Designing a minibinder for a TrmB family transcriptional regulator from Halalkalicoccus

Target sequence: MSTAQPEYEHDADATLEGLPTTLESSNSKLVYFYLSAADSATVDDLQSALDMKQLALFPVLQTLESEDLITRNGETYALAA

Starting binder: SESDFEEEFAQFDKFAKSVLKVAIKKGMSLKRFAKILKDFLAAVGMPDFAQEEFEKVPDDPSEEDKEKLGKELEKEFKEYLKKQQ

Predicted starting complex, target first:
Amino acid sequence: MSTAQPEYEHDADATLEGLPTTLESSNSKLVYFYLSAADSATVDDLQSALDMKQLALFPVLQTLESEDLITRNGETYALAA
Amino acid sequence: SESDFEEEFAQFDKFAKSVLKVAIKKGMSLKRFAKILKDFLAAVGMPDFAQEEFEKVPDDPSEEDKEKLGKELEKEFKEYLKKQQ
């Protein structure tokens, strides 16, 4: 009954991870954290580094960009500030 | 289960190798590299893996320190898999 969970505000999702739930897929995690290391990357860079086909990569990039987790500048992607 | 950890290791191994190449090329600090790996491990369900090794990383590590971290992480992962069996 009193499932009232102020705990949601204390959960790691909001504080420790700092990541929204849209990063649930493995490919999304790989791309996001790779960009945190590389600062920026082209599609070719991501395909080579992560051994990920364009068919799998483009939907991930679109989702991450639509959620403002990454930005595109010309041919390169980077984490949003 | 063992298969769950094998899948997570495959993801970590692929990620770590890719990021290591970037880290060497860019002269990334070892502390930055360790933080990225630690955050990724948390995201894939391995938040307790090698925490001490990540926390021991000095702010200004030598190339030897970087090599030692990589070897220690690999050793820790193999031991981690054995404990989960």

All structures and outcomes here come from computer prediction, not from measurements of binding.

1. The first mutant was Gln11→His/Met28→Tyr/Arg32→Phe/Ala42→Phe. In the starting binder, Gln11 hydrogen-bonded to the target's Ser26, Met28 lay against its Ala37, Arg32 hydrogen-bonded to the backbone of its Ser36, and Ala42 had no regular partner. The mutant ranked worse, and the model could not place it reliably. Lost hydrogen bonds or the bulk of the new rings may have been responsible, but no single change could be blamed.

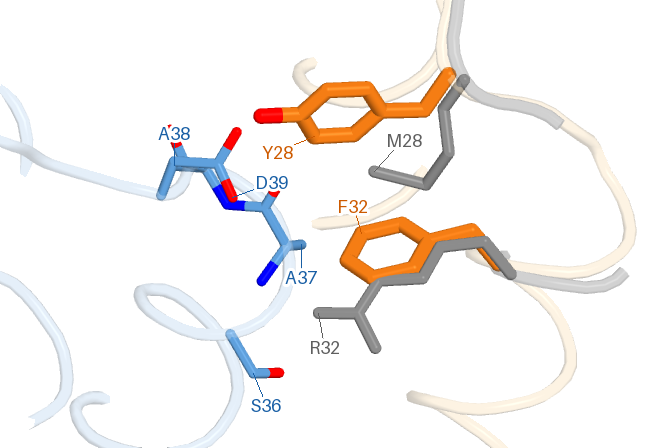
Arg32→Phe and Met28→Tyr are overlaid on the earlier pose near target Ser36, Ala37 and Asp39, with old side chains gray, new ones orange and target residues blue. The close-ups each come from a single predicted structure, whose polar contacts are dashed; some don't hold up in repeat predictions, and the text doesn't count them.

2. Next came Phe40→Tyr/Val44→Ile/Ala50→Gly/Glu79→Lys. On the binder's second helix, Phe40 rested against the target's Lys29, Leu30 and Phe33, while Val44 grazed Lys29; the other two positions made no lasting contact. The modelled interface improved, and all four changes were carried forward. Tyr40 and Ile44 kept their predecessors' partners, and binder Gln11 traded its bond to target Ser26 for contact with Leu30. Such similar contacts offered no clear explanation for the gain.

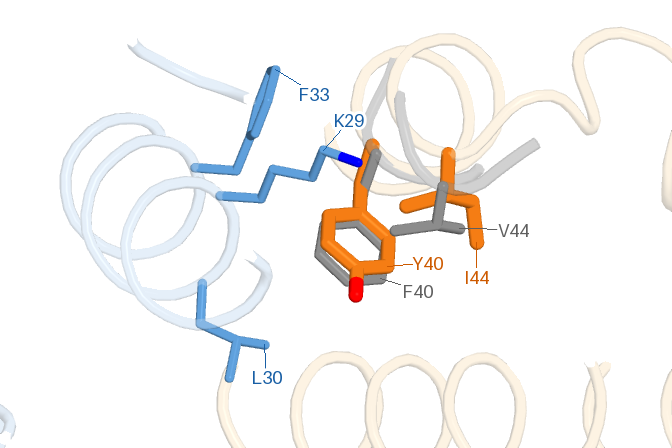
Phe40→Tyr and Val44→Ile are shown beside the target's Lys29, Leu30 and Phe33.

3. Arg32→Leu/Tyr40→Val replaced an arginine that bonded to the target's Ser36 backbone and formed a salt bridge with its Asp39, along with the ring covering its Lys29, Leu30 and Phe33. By the model, this mutant was far less likely to bind, and its position was uncertain. Leucine cannot make arginine's polar bonds, and valine is probably too short to fill the ring's space. Either loss could have mattered.

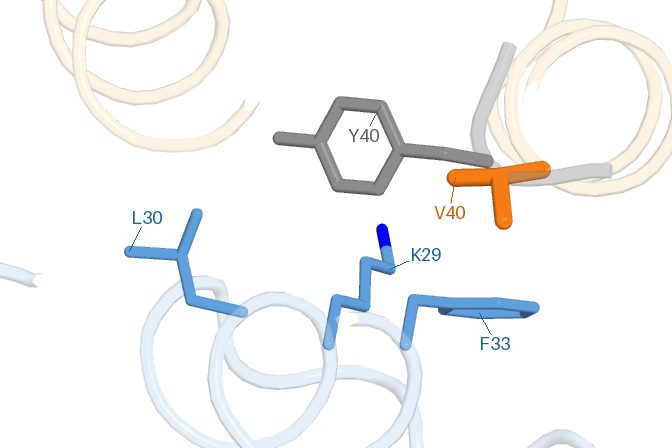
Tyr40→Val is overlaid on the earlier pose next to target Lys29, Leu30 and Phe33.

4. Gln11→Leu altered just one residue, on the binder's first helix, where the glutamine leaned against the target's Leu30. It scored above the best design so far and was kept. Leu11 touched the same partner, and binder Glu8 picked up a hydrogen bond to target Ser26. A nonpolar side chain probably suited the neighboring leucine better than an amide did.

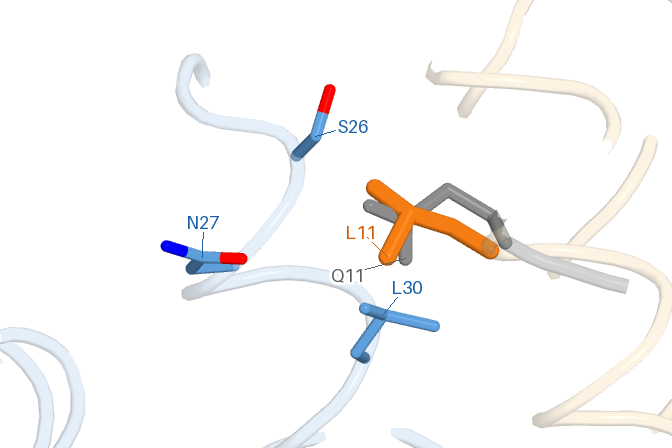
Gln11→Leu is shown with the target's Ser26, Asn27 and Leu30.

5. In Phe15→Tyr/Asp39→Met, the binder's original Phe15 sat among the target's Leu30, Phe33 and Tyr34, and its Asp39 lay against Phe33. The modelled interface deteriorated sharply, leaving no trustworthy arrangement of the two proteins. One plausible cause was the tyrosine hydroxyl, which is costly to bury in a snug, oily site without a bonding partner, though the methionine could also have contributed.

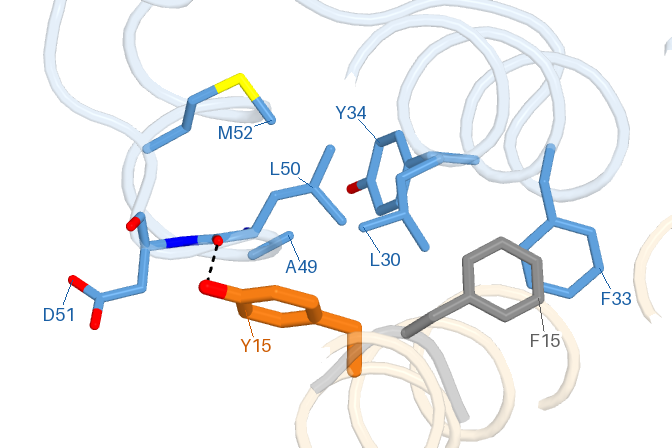
Phe15→Tyr is shown among target residues including Leu30, Phe33, Tyr34 and Leu50.

6. Leu11→Ile/Ala43→Glu changed the binder's leucine beside target Leu30 and its small alanine against target Phe33. This mutant ranked far worse, and the model found no convincing way to dock it. Putting a larger, charged side chain against an aromatic ring seemed the likelier problem, but isoleucine's branching may also have fitted the first helix poorly.

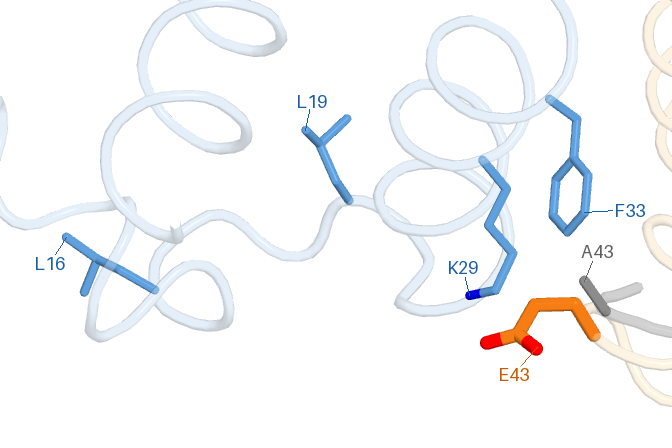
Ala43→Glu is shown near the target's Leu16, Leu19, Lys29 and Phe33.

7. Ser18→Ala/Lys25→Arg returned to the binder's first helix. Ser18 touched the target's Tyr34 and Ala49 and hydrogen-bonded to the Ala49 backbone, whereas Lys25 had no consistent partner. The model judged the mutant more likely to bind, so both changes stayed. Ala18 kept those neighbors without the hydrogen bond, and Arg25 brushed Tyr34. Alanine favors helices and may have suited this largely nonpolar spot, although its effect was not separated from the arginine's.

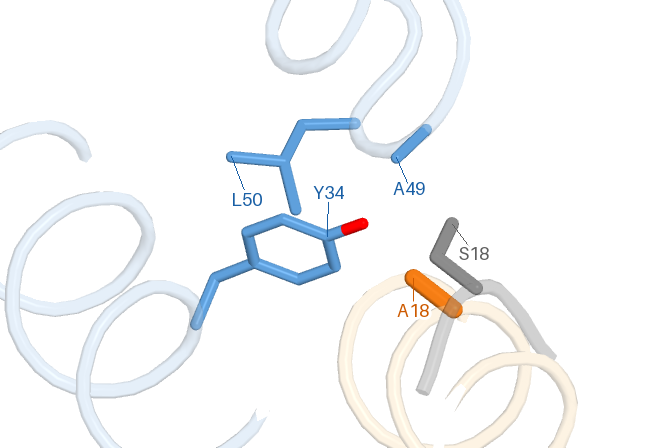
Ser18→Ala is shown beside target Tyr34, Ala49 and Leu50.

8. Asp39→Asn/Tyr40→Phe removed a charge and a hydroxyl from the binder. Both old residues touched the target's Phe33, with Tyr40 also reaching Lys29 and Leu30. The mutant scored about level with the best design so far and was not adopted. Both replacements held the same contacts, suggesting that shape mattered more here than those polar features. Elsewhere, binder Leu11 took over from Glu8 in touching target Ser26, and binder Met28 left target Ala37.

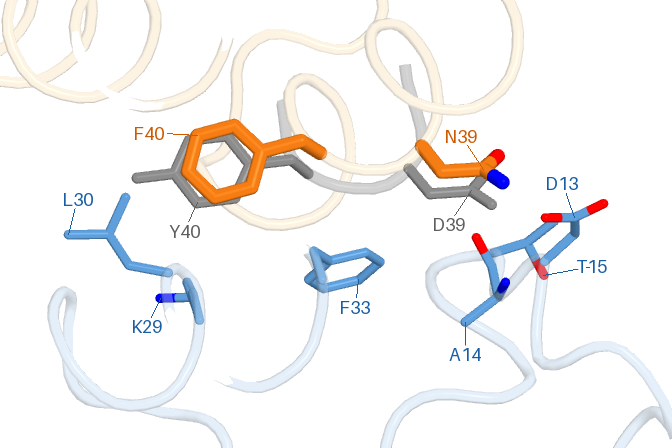
Tyr40→Phe and Asp39→Asn are shown with target residues including Thr15, Lys29, Leu30 and Phe33.

9. The next mutant was Arg25→Lys/Arg32→Lys/Lys35→Tyr/Asp39→Leu. The first three of these binder residues only skimmed the target, at Tyr34, Ser36 and Thr15 respectively, while Asp39 met its Phe33. The ranking hardly moved, and the changes were dropped. Leu39 added target Leu16 to its Phe33 contact and Tyr35 grazed target Asp11 and Leu16, but neither new lysine held a contact. Binder Glu8 and Lys26 also lost contacts, so gains and losses may have cancelled.

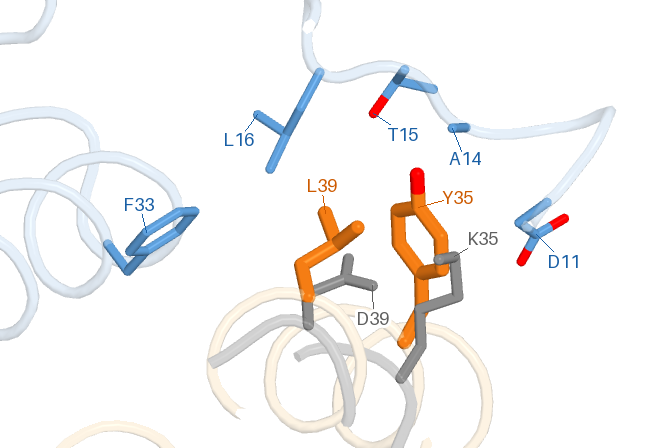
Asp39→Leu and Lys35→Tyr are shown near the target's Asp11, Thr15, Leu16 and Phe33.

10. Phe15→Met/Ala18→Ile changed two binder residues that shared the target's Tyr34, with Phe15 also touching Leu30 and Phe33, and Ala18 touching Ala49. The mutant scored below the best design so far. Met15 no longer reached Tyr34, Ile18 met target Leu50 instead of Ala49, and binder Tyr40 lost Leu30. A flexible chain replacing a ring, together with extra bulk at position 18, probably disturbed the fit, despite a salt bridge gained between binder Arg32 and target Asp39.

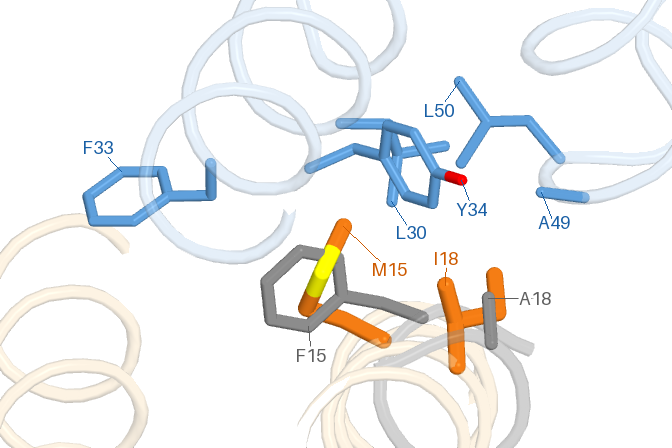
Phe15→Met and Ala18→Ile are shown with target Leu30, Phe33, Tyr34, Ala49 and Leu50.

11. Tyr40→Phe was then tried alone, on the binder ring facing the target's Lys29, Leu30 and Phe33. The modelled interface was essentially unchanged, and tyrosine stayed. Phenylalanine covered the same surface, so the hydroxyl appeared dispensable. This also cast doubt on Phe40→Tyr as the source of the second mutant's gain.

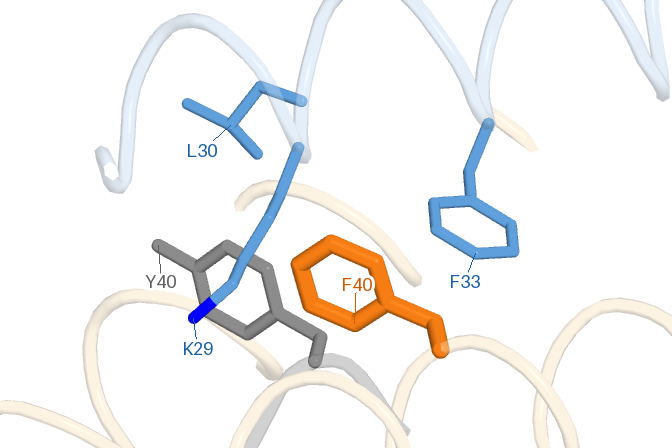
Tyr40→Phe is shown against the target's Lys29, Leu30 and Phe33.

12. Val57→Ala/Pro61→Thr altered two binder loop residues, neither in regular contact with the target. The mutant ranked better and became the best design so far. The new residues did not engage the target either, and binder Glu8 lost its bond to target Ser26. The contacts did not account for the improvement, which might have come indirectly through the binder's fold.

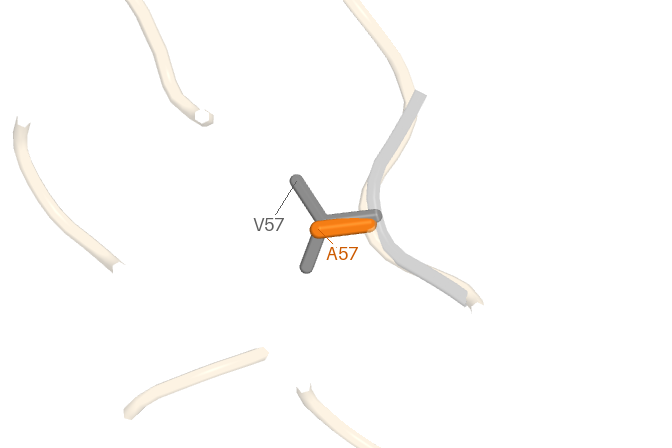
Val57→Ala is shown with the old binder overlaid on the new pose and no target residue close enough to draw.

13. Ile36→Gln put a polar side chain on the binder's second helix, where isoleucine rested against the target's Ala37. By the model, binding was about as likely as before, and isoleucine was retained. Gln36 kept the contact and added a hydrogen bond to the Ala37 backbone. However, binder Val22 lost Ala37 and binder Arg32 lost its bond to target Ser36, which may have offset the new bond.

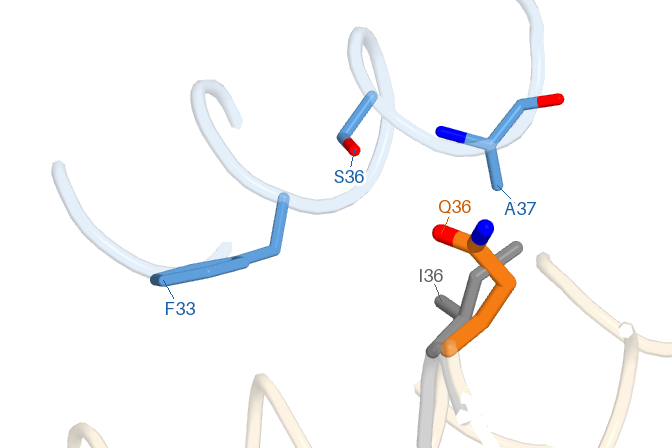
Ile36→Gln is shown beside target Phe33, Ser36 and Ala37.

14. Phe15→Met/Ile36→Ser replaced the binder's ring among target Leu30, Phe33 and Tyr34, and its isoleucine against target Ala37. It scored far below the best design so far. Met15 again missed Tyr34, Ser36 of the binder only grazed Ala37, and binder Ala43 lost target Lys29. Thinner packing on both helices probably outweighed the polar bonds that binder Lys26 and Arg32 gained to the target's Ala38 backbone and Asp39, respectively.

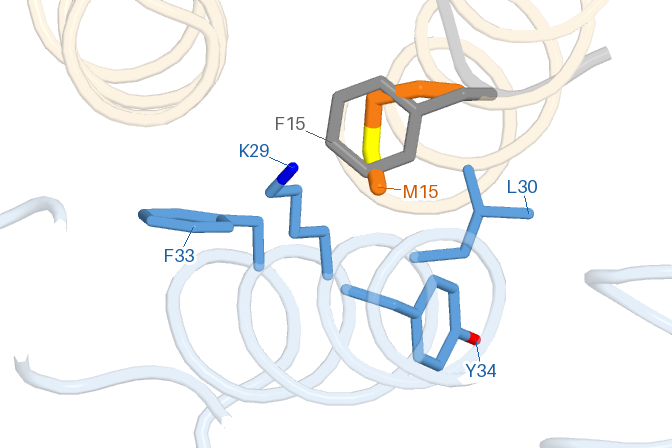
Phe15→Met is shown with the target's Lys29, Leu30, Phe33 and Tyr34.

15. Glu8→Tyr changed a residue early in the binder's first helix that now made only glancing contact with target Ser26. The mutant ranked about the same and was set aside. The binder shifted on the target, and Tyr8 found no lasting partner, suggesting that this edge position contributed little.

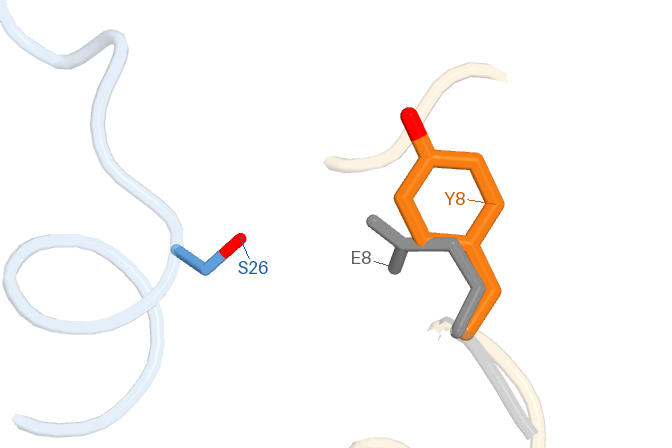
Glu8→Tyr is shown near the target's Ser26.

16. Lys35→Arg exchanged one positive side chain for another on the binder's second helix, where the lysine had no persistent target contact. The modelled interface neither improved nor deteriorated appreciably, so lysine remained. Arginine also stayed unengaged, as might be expected for a conservative change at the periphery.

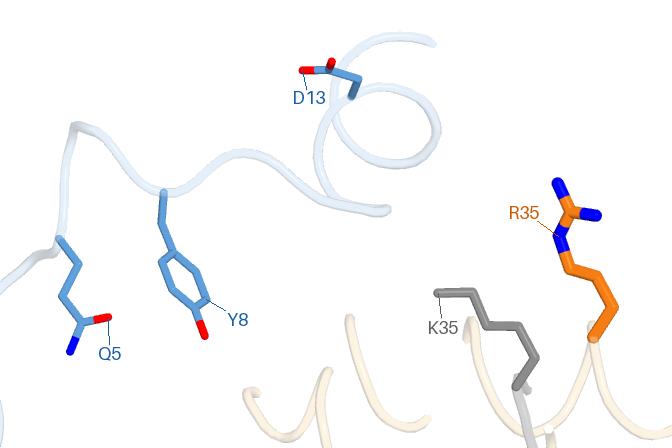
Lys35→Arg is shown with the target's Gln5, Tyr8 and Asp13.

The best design overall was the twelfth mutant, which ranked far better than the start and had a confidently predicted interface. It carried Gln11→Leu/Ser18→Ala/Lys25→Arg/Phe40→Tyr/Val44→Ile/Ala50→Gly/Val57→Ala/Pro61→Thr/Glu79→Lys.

Final binder: SESDFEEEFALFDKFAKAVLKVAIRKGMSLKRFAKILKDYLAAIGMPDFGQEEFEKAPDDTSEEDKEKLGKELEKEFKKYLKKQQ

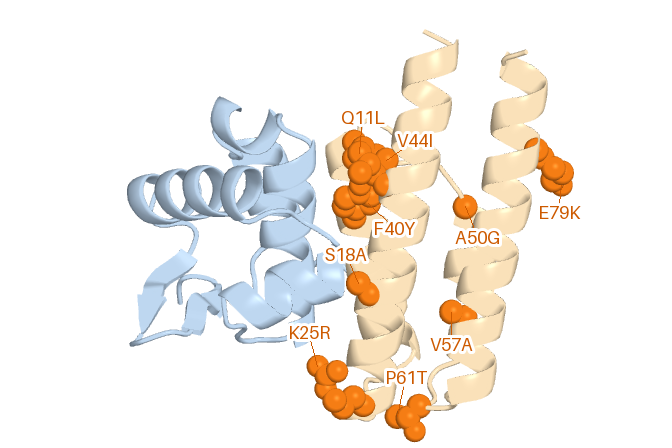
The final complex is shown with the target pale blue, the binder pale orange and side chains that differ from the start as orange spheres.

The predictions favored a binder whose first two helices cover the target's helical surface at Lys29, Leu30, Phe33, Tyr34 and Ala37 with closely fitting, mostly nonpolar side chains. At the center, they favored phenylalanine at binder position 15 and either phenylalanine or tyrosine at 40. Around those rings, they preferred leucine to glutamine at 11, and the best design had small alanines at 18 and 43. Binder Val19, Val22, Met28 and Ile36 surrounded target Ala37, with glutamine also tolerated at 36, and Ile44 lay against target Lys29.

Polar contacts lined the rim, where binder Lys14 and Arg32 bonded to the backbones of target Leu50 and Ser36, and binder Lys26 paired with target Asp39. Neither lysine was varied. Binder positions 8, 35 and 39 accepted some substitutions without benefit, and extra polar bonds did not reliably help.

The predictions argued against tyrosine or methionine at binder position 15, valine at 40, glutamate at 43, serine at 36, isoleucine at 18, and leucine or phenylalanine at 32. Each appeared only alongside other changes, so these remain cautions rather than individually established effects.